# An antibody against the ABM domain: reading the interface residue by residue

## The acidic corner and its surroundings

The residue that gives this site its character is a glutamate on a target helix. A second glutamate, from a neighboring strand, lies close enough for one arginine of the binder to engage both. The target is an ABM domain-containing protein from Streptosporangiaceae, and the sequence shown may be one domain of it. The binder is an antibody Fv, a heavy-chain and a light-chain variable domain, each numbered sequentially from its own first residue.

Target sequence: MKPAPGIYGLLTVFTLLDGSGEAFDKLAEETVEAVQRNEPDTLLFVCHAVKSAPLQRIVYELYRDEVGYGEHQRQPHMERFATERVKYVLAANVIELSVNAAKVVPLPTRTVL

Starting antibody: VH: QVQLVQSGAEVKKPGSSVKVSCKASGGTLRLYPISWVRQAPGQGLEWMGWIMSVGGLTNYAQKFQGRVIITADESSNTAYMELNSLKSEDTAVYYCAKILDLFWLFSPPGSDYDKDIWGQGTMVTVSS VL: DIVLTQTPLSLPVSLGDQASISCRSSQSLDDDNEVIFLHWYLQKPGQSPKLLIYKVSDRYSGVPDRFSGSGSGTDFTLKISRVEAEDLGVYFCSQERILKSITFGAGTKLELK

The two are predicted to dock like this:
Amino acid sequence: MKPAPGIYGLLTVFTLLDGSGEAFDKLAEETVEAVQRNEPDTLLFVCHAVKSAPLQRIVYELYRDEVGYGEHQRQPHMERFATERVKYVLAANVIELSVNAAKVVPLPTRTVL
Amino acid sequence: QVQLVQSGAEVKKPGSSVKVSCKASGGTLRLYPISWVRQAPGQGLEWMGWIMSVGGLTNYAQKFQGRVIITADESSNTAYMELNSLKSEDTAVYYCAKILDLFWLFSPPGSDYDKDIWGQGTMVTVSS
Amino acid sequence: DIVLTQTPLSLPVSLGDQASISCRSSQSLDDDNEVIFLHWYLQKPGQSPKLLIYKVSDRYSGVPDRFSGSGSGTDFTLKISRVEAEDLGVYFCSQERILKSITFGAGTKLELK
């Protein structure tokens, strides 16, 4: 199969305030760690630096369905992320997605085990 | 540009329920939190709760917890607020609003994300 | 729950006066985030409220520069440098907890002497 019907996707392009990249990336990394621990219905949550645009970040998200997105939004770490990112973010552009085709495997990590 | 258009005025008896609708046009409700705020005659504004229709996330003010139900219907692009067990002190104008949402405030200029948008209000009168 | 207390409840003015309206929160709004989600609205008779100031001091689109906001901690102020007839009405402060709740003050009526 692979993509089940109803998988809900979201792509957010953040434009950061000048000098905010490191602080935003730290906040984003902490958010990803909390998502990994607490959100079984979040299928992907990937934070990207944009090579051609140093003040942009892209977060690509996939949820089992829209209910899974609702569970993501209820998390205390999402309240924290939404509140604290206001210090670092000049603009955000949000694109809703559906999945037409996919190949996904776990990303390599620094330390296996 | 998004506009919020509410259902018409209602007269209700104590103990009954009211359901006010809030239809969005010129945009979608999907990613916007829609708040419900009421104002009794000559009184201030009182936030009742909000809904984000994608995912069905709701939050209610403690005063209304257990009496208010906020829902959304994506197919009709309409949010609803139902208030149960009405009393005379529930006589008020009820507003729906896309209150300035700092979650999305940083969207590009000219988008609806950075707009504060209120419906026209719906008068609900509770009398015997 | 955060309570917002506005003073005065009524503020009689002459056109051209400077006006100052206070909003006090029951808890400090200066958490670690440093961004304060305190906003100001104007409501004219028979109209919906309209946003004037957000995040303490940022003017909403189309709001004249005679409106200014300031404050920190528990104490916040809206100032009008020269009151015009179109400025008459009821002013509300509000406080937002992102992804949680919104609270309004009781209002301050700006009216002619």

Everything described here is computed: a model predicts the structures, and a score on the predicted interface, not a laboratory assay, decides each outcome. Whether any of these antibodies really binds is unknown.

The two acids are target Glu66 and Glu96, and heavy-chain Arg30 forms salt bridges with both. Heavy-chain Val54 sits nearby against target Tyr8, Glu66 and Tyr69. Heavy-chain CDR-H3 runs along the target strand from Leu90 to Val94, while the light chain covers the helical surface around Glu79, Ala82, Thr83, Val86 and Lys87. Each mutant below is compared with the parent sequence, meaning the best design up to that point.

## Heavy-chain CDR-H3 on the strand, and light-chain CDR-L2 beside it

The first mutant is heavy-chain Phe106Asn, in the middle of CDR-H3. In the parent sequence, Phe106 rests its ring against target Leu90 and Ala91, and its backbone hydrogen-bonds with the backbone of Ala92. The thing to know about Phe106Asn is that it is predicted to strengthen the interaction with the target, and it joins the parent sequence. The Asn106 side chain hydrogen-bonds to the backbone of target Val89 and touches Val89 and Leu90, while the backbone pairing moves to Ala91. Heavy-chain Leu31 also gains contact with Val94. A likely reason is polarity: an amide can hydrogen-bond to an exposed strand backbone, and a phenyl ring cannot.

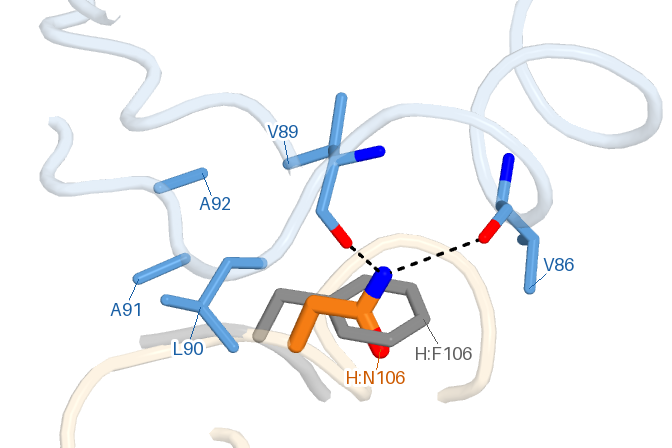
Heavy-chain Phe106Asn, with the old side chain in gray, the new one in orange, and target residues Val86, Val89, Leu90, Ala91 and Ala92 in blue. Only one of the repeated predictions is pictured each time, with dashes for its possible hydrogen bonds; some don't hold up in repeat predictions, and the text doesn't count them.

The next mutation is light-chain Lys55Val in CDR-L2. Lys55 sits at the margin of the interface, where it only grazes target Val86. With Lys55Val, the binder is expected to bind less tightly, so the parent sequence is unchanged. Val55 has no steady contact with the target, though heavy-chain Asn106 picks up contact with Ala91. So slight a lost contact hardly accounts for the result, and the model's contacts offer no better explanation.

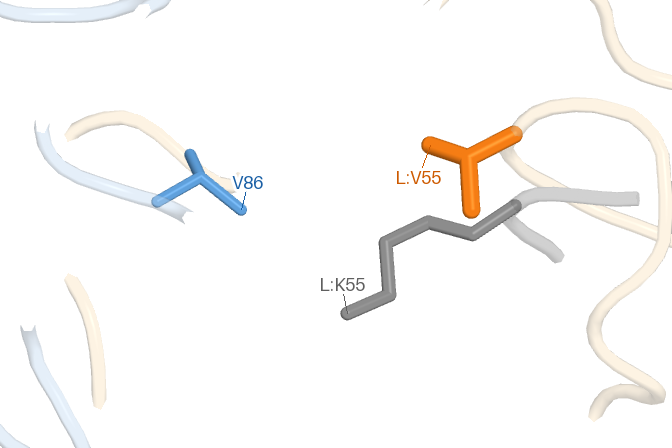
Light-chain Lys55Val, shown with target residue Val86.

## Heavy-chain CDR-H2 and CDR-H3 between helix and strand

Three heavy-chain mutations come together in Leu57Ala/Phe103Ser/Pro108Asn. Leu57, in CDR-H2, lies against target Gln73 and Arg74. Phe103, in CDR-H3, contacts Ala82 and uses its backbone to hydrogen-bond to Arg85. Pro108, farther along the same loop, touches Ala91. The predicted effect of Leu57Ala/Phe103Ser/Pro108Asn on binding is positive, and large, so all three are carried forward.

Ala57 now meets Gly70 and Arg74. Ser103 keeps both of the contacts Phe103 had. Asn108 changes the most: its backbone pairs with that of Ala92, its side chain hydrogen-bonds to the backbone of Val94, and it lies against Asn93 and Val94. Nearby, heavy-chain Leu102 reaches Val86, and the Asn106 side chain bonds to the backbone of Leu90, while Leu31 loses Val94. The added strand contacts at position 108 are a plausible source of the gain, but this mutant alone cannot divide the credit.

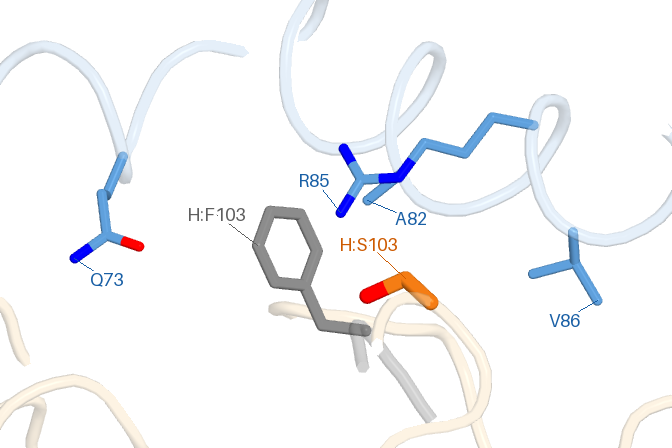
Heavy-chain Phe103Ser, shown with target residues Gln73, Ala82, Arg85 and Val86.

Heavy-chain Ser107Thr adds one methyl group between the two asparagines. Ser107 contacts target Ala92. With Ser107Thr introduced, the predicted affinity of the binder for the target holds about steady, and serine stays in the parent sequence. Thr107 makes the same contact with Ala92. Asn106 gains a backbone pairing with Ala92, and heavy-chain Tyr113 loses contact with Val94. The small increase in size appears to be tolerated here.

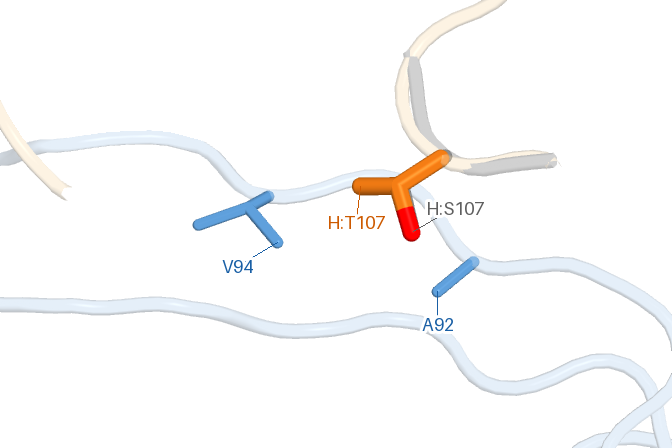
Heavy-chain Ser107Thr, shown with target residues Ala92 and Val94.

Heavy-chain Asn108Pro tests position 108 alone, putting back the residue the starting antibody had there. Asn108 is the residue that pairs with the backbone of target Ala92, bonds through its side chain to the backbone of Val94, and touches Asn93 and Val94. For the Asn108Pro variant, the predicted binding affinity declines sharply, and the parent sequence keeps asparagine. Pro108 retains only the contact with Val94, and the antibody settles in a different pose. Proline has no backbone NH to donate and no polar side chain, which probably explains the lost hydrogen bonds. The result suggests that Asn108 matters greatly to the preceding triple mutant's gain, although the change of pose blurs the comparison.

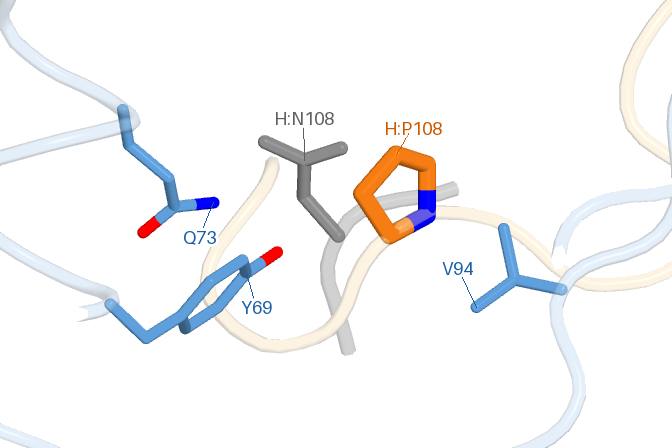
Heavy-chain Asn108Pro, with the old binder laid onto the new pose and target residues Tyr69, Gln73 and Val94 drawn.

## Heavy-chain CDR-H1 and the aromatic stretch of CDR-H3

Heavy-chain Tyr32His lies in CDR-H1, close in sequence to Arg30 and Leu31. Tyr32 itself has no steady contact with the target. Predicted binding after Tyr32His is stronger, and histidine enters the parent sequence. His32 does not touch the target steadily either. The visible differences are elsewhere: heavy-chain Trp104 gains contact with target Phe14, and Tyr113 gives up Val94. Any benefit is therefore presumably indirect, and the contacts do not establish how it arises.

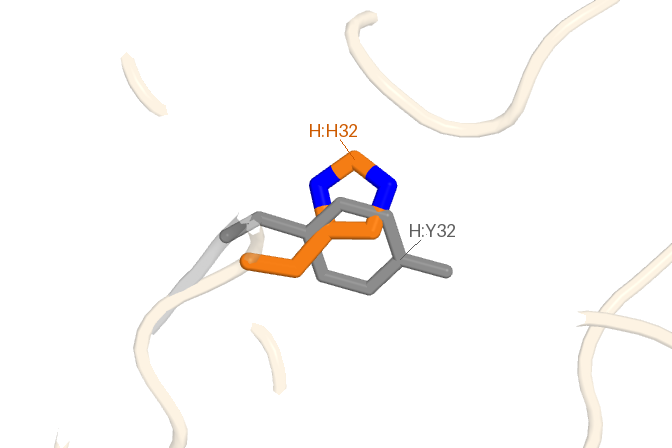
Heavy-chain Tyr32His, where no target residue is close enough to be drawn.

Another combined mutant is heavy-chain Asn108Ser/heavy-chain Ser111Asn/light-chain Glu34Arg. Asn108 has the strand contacts already described, Ser111 has no steady target contact, and light-chain Glu34 merely brushes target Lys87. The thing to know about Asn108Ser/Ser111Asn/Glu34Arg is that it is predicted to weaken the interaction with the target, so none of the three is kept.

Ser108 hydrogen-bonds to Asn93, partly through its own backbone, but loses the pairing with Ala92 and the side-chain bond to Val94. Asn111 remains without steady contact, and light-chain Arg34 only skims Glu84. Leu31 and Tyr113 gain Val94, while Trp104 loses Phe14 and Ser107 loses Ala92. Serine's shorter side chain may be less able to serve the strand, but the three mutations are not separated.

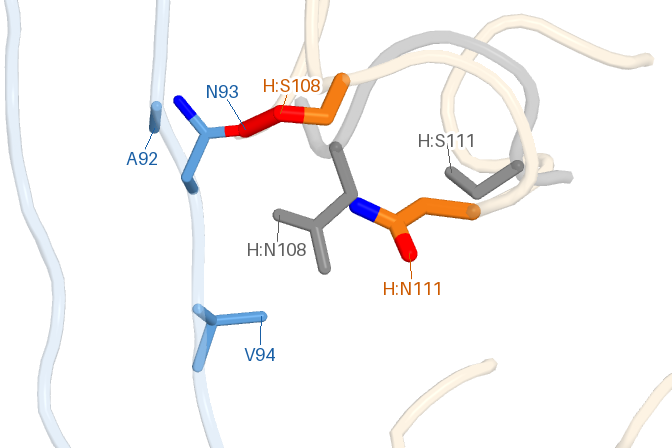
Heavy-chain Asn108Ser and Ser111Asn, shown with target residues Ala92, Asn93 and Val94.

Heavy-chain Ser103Trp places a large aromatic residue where the parent sequence has a small polar one. Ser103 touches target Ala82 and hydrogen-bonds to Arg85 through its backbone. With Ser103Trp, the binder is expected to bind less tightly, and serine remains. Trp103 covers more of the helices, reaching Gln73, Met78 and Ala82, and keeps the bond to Arg85. Meanwhile, its neighbor Trp104 loses Thr12, Phe14 and Arg85. Leu31 gains Leu10, and Asn106 gains backbone pairing with Ala92. The likely problem is size: the new ring seems to win its contacts at the expense of Trp104.

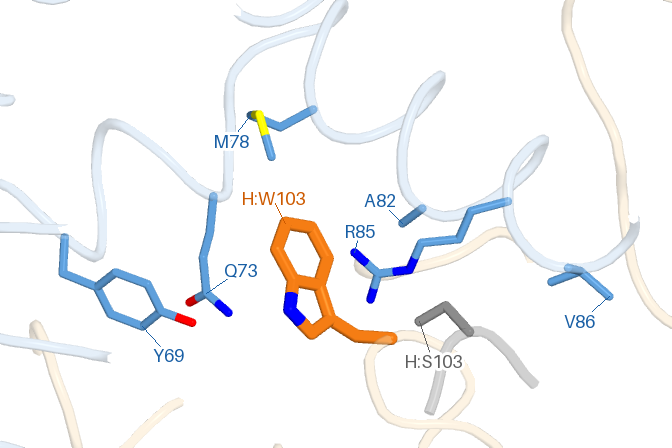
Heavy-chain Ser103Trp, shown with target residues Tyr69, Gln73, Met78, Ala82, Arg85 and Val86.

## Light-chain loops on the helices, and the glycine of CDR-H2

Light-chain Leu99Asn is in CDR-L3, where Leu99 contacts target Met78. The predicted effect of Leu99Asn on binding is roughly neutral, and leucine stays. Asn99 comes near Gln73, Met78, Glu79 and Ala82 without settling firmly on any of them. The hydrophobic contact with Met78 seems to contribute little.

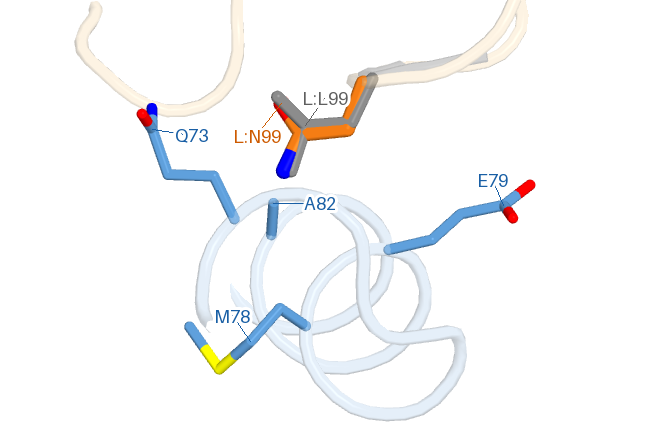
Light-chain Leu99Asn, shown with target residues Gln73, Met78, Glu79 and Ala82.

Heavy-chain Gly55Asn adds a side chain in CDR-H2, next to Val54. Gly55 makes only marginal contact with target Glu66, Val67 and Gly70. With Gly55Asn introduced, the predicted affinity of the binder for the target falls steeply, and the parent sequence keeps glycine. Asn55 does gain contacts, touching Glu66 and Gly70 and hydrogen-bonding to Gln73. Around it, however, Leu31 loses Tyr69, Ala57 loses Gly70 and light-chain Leu99 loses Met78. The added bulk probably disturbs a close fit, at a cost the new hydrogen bond does not repay.

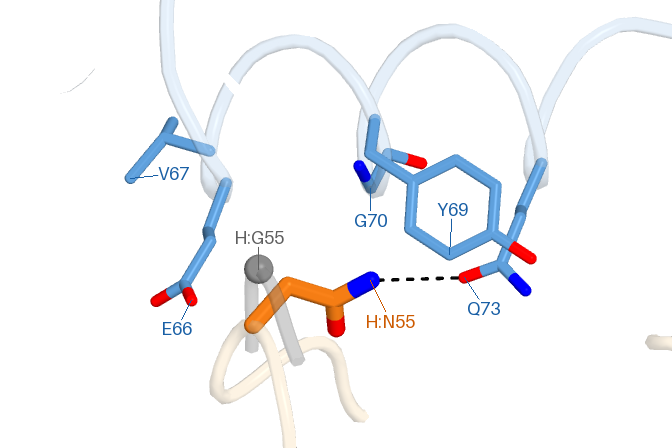
Heavy-chain Gly55Asn, shown with target residues Glu66, Val67, Tyr69, Gly70 and Gln73.

Light-chain Phe37Val trims an aromatic residue of CDR-L1 that lies against target Thr83 and Val86. For the Phe37Val variant, the predicted binding affinity declines by a wide margin, so phenylalanine stays. Val37 has no steady target contact. Light-chain Val35 and Ile98 shift onto Thr83, losing Lys87 and Ala82 respectively, and light-chain Lys100 forms a salt bridge with Glu79. Trp104 also loses Phe14. Valine is probably too small to fill the space the ring occupied.

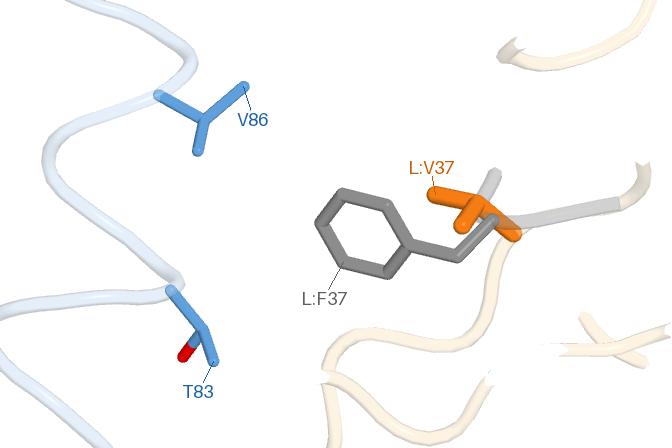
Light-chain Phe37Val, shown with target residues Thr83 and Val86.

## Back to the acidic corner, and the rest of the light chain

The mutant heavy-chain Leu31Phe/heavy-chain Val54Gly/light-chain Asn33Gly changes three loops at once. Leu31 contacts target Tyr69 and Glu96, Val54 contacts Tyr8, Glu66 and Tyr69, and Asn33 contacts Thr83. Predicted binding after Leu31Phe/Val54Gly/Asn33Gly is much weaker, and the parent sequence is retained. Phe31 keeps its neighbors and adds Tyr8, but Gly54 is left with a fleeting contact to Glu66, and Gly33 with one to Lys87. Arg30 loses its packing against Glu96, and Leu99 loses Met78. Removing two side chains plausibly costs contact area, though the share of each mutation is unknown.

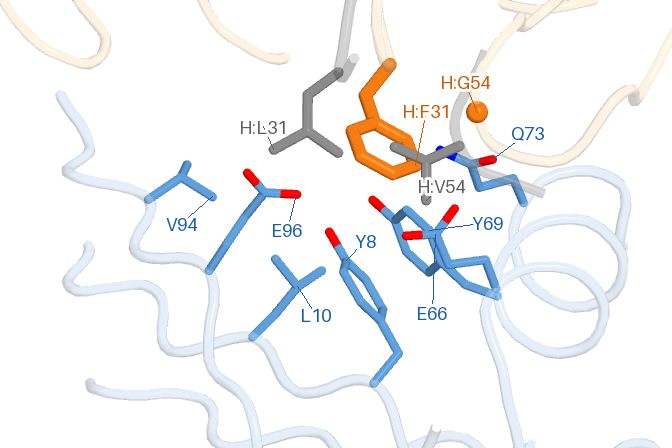
Heavy-chain Leu31Phe and Val54Gly, shown with target residues Tyr8, Leu10, Glu66, Tyr69, Gln73, Val94 and Glu96.

Light-chain Arg97Tyr replaces the CDR-L3 arginine that forms a salt bridge with target Glu79. The thing to know about Arg97Tyr is that it is predicted to leave the interaction with the target about as it was, and arginine stays. Tyr97 has no steady target contact, and Leu99 again loses Met78. This salt bridge apparently adds little to the predicted binding.

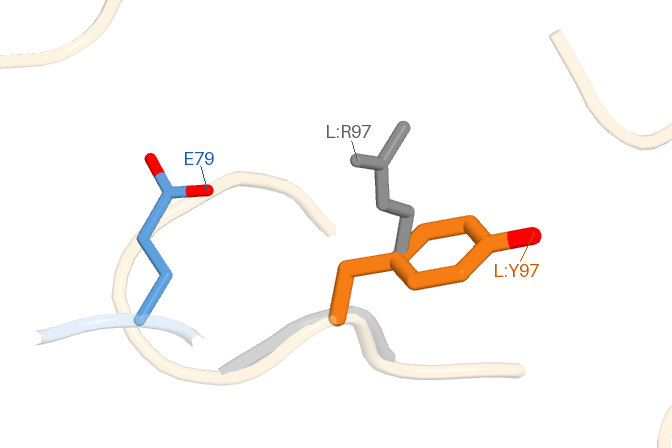
Light-chain Arg97Tyr, shown with target residue Glu79.

Light-chain Ile36Thr sits in CDR-L1, beside Phe37. Ile36 has no steady contact with the target. With Ile36Thr, the binder is expected to bind less tightly, and isoleucine stays. Thr36 makes no steady contact either. Threonine is smaller and more polar, which might affect how the loop is supported, but the contacts do not show this.

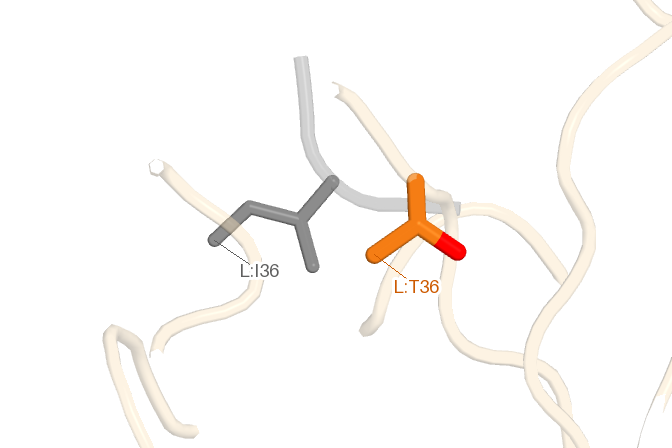
Light-chain Ile36Thr, with the old binder laid onto the new pose and no target residue close enough to be drawn.

The best design overall is therefore the Tyr32His mutant, which carries heavy-chain Tyr32His, Leu57Ala, Phe103Ser, Phe106Asn and Pro108Asn. Its predicted binding is far stronger than that of the starting antibody.

Final antibody: VH: QVQLVQSGAEVKKPGSSVKVSCKASGGTLRLHPISWVRQAPGQGLEWMGWIMSVGGATNYAQKFQGRVIITADESSNTAYMELNSLKSEDTAVYYCAKILDLSWLNSNPGSDYDKDIWGQGTMVTVSS VL: DIVLTQTPLSLPVSLGDQASISCRSSQSLDDDNEVIFLHWYLQKPGQSPKLLIYKVSDRYSGVPDRFSGSGSGTDFTLKISRVEAEDLGVYFCSQERILKSITFGAGTKLELK

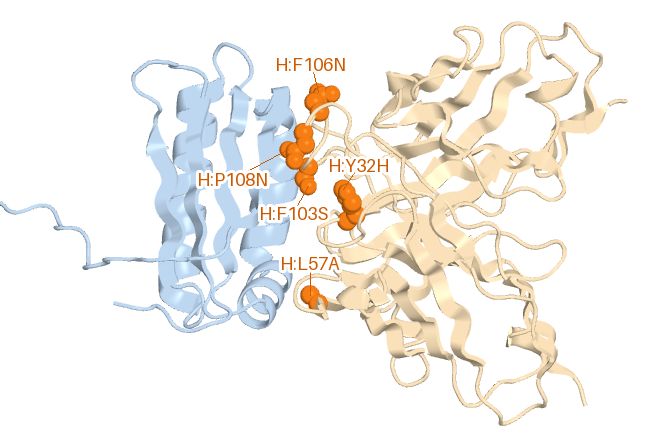
The whole final complex, with the target in pale blue, the binder in pale orange, and the side chains that differ from the starting antibody as orange spheres.

## What this target wants from a binder

The predictions favor a heavy-chain CDR-H3 that meets the strand from Val89 to Val94 with polar side chains able to hydrogen-bond to its backbone. Asparagine does better than phenylalanine at position 106. At 108 it does far better than proline, and serine also looks inferior there, although that mutant carried two other changes. Between them, position 107 accepts serine or threonine equally.

At heavy-chain position 103, tryptophan is disfavored against serine, seemingly because it costs Trp104 its contacts. Whether serine improves on the original phenylalanine was never tested alone, and the same holds for alanine over leucine at 57. Glycine at heavy-chain 55 is worth keeping, even though asparagine there gains a hydrogen bond.

On the light chain, the predictions favor a large aromatic side chain at position 37, against Thr83 and Val86. Positions 97 and 99 are more forgiving, since losing a salt bridge or a hydrophobic contact there changes little. At the acidic corner, Arg30 pairs sensibly with Glu66 and Glu96 but was never varied. Stripping Val54 and light-chain Asn33 to glycine is best avoided, with the caution that they were changed together with Leu31.

Finally, contacts are an incomplete guide. Histidine at heavy-chain 32, isoleucine at light-chain 36 and lysine at light-chain 55 are all favored over the alternatives tried, yet none has a firm hold on the target.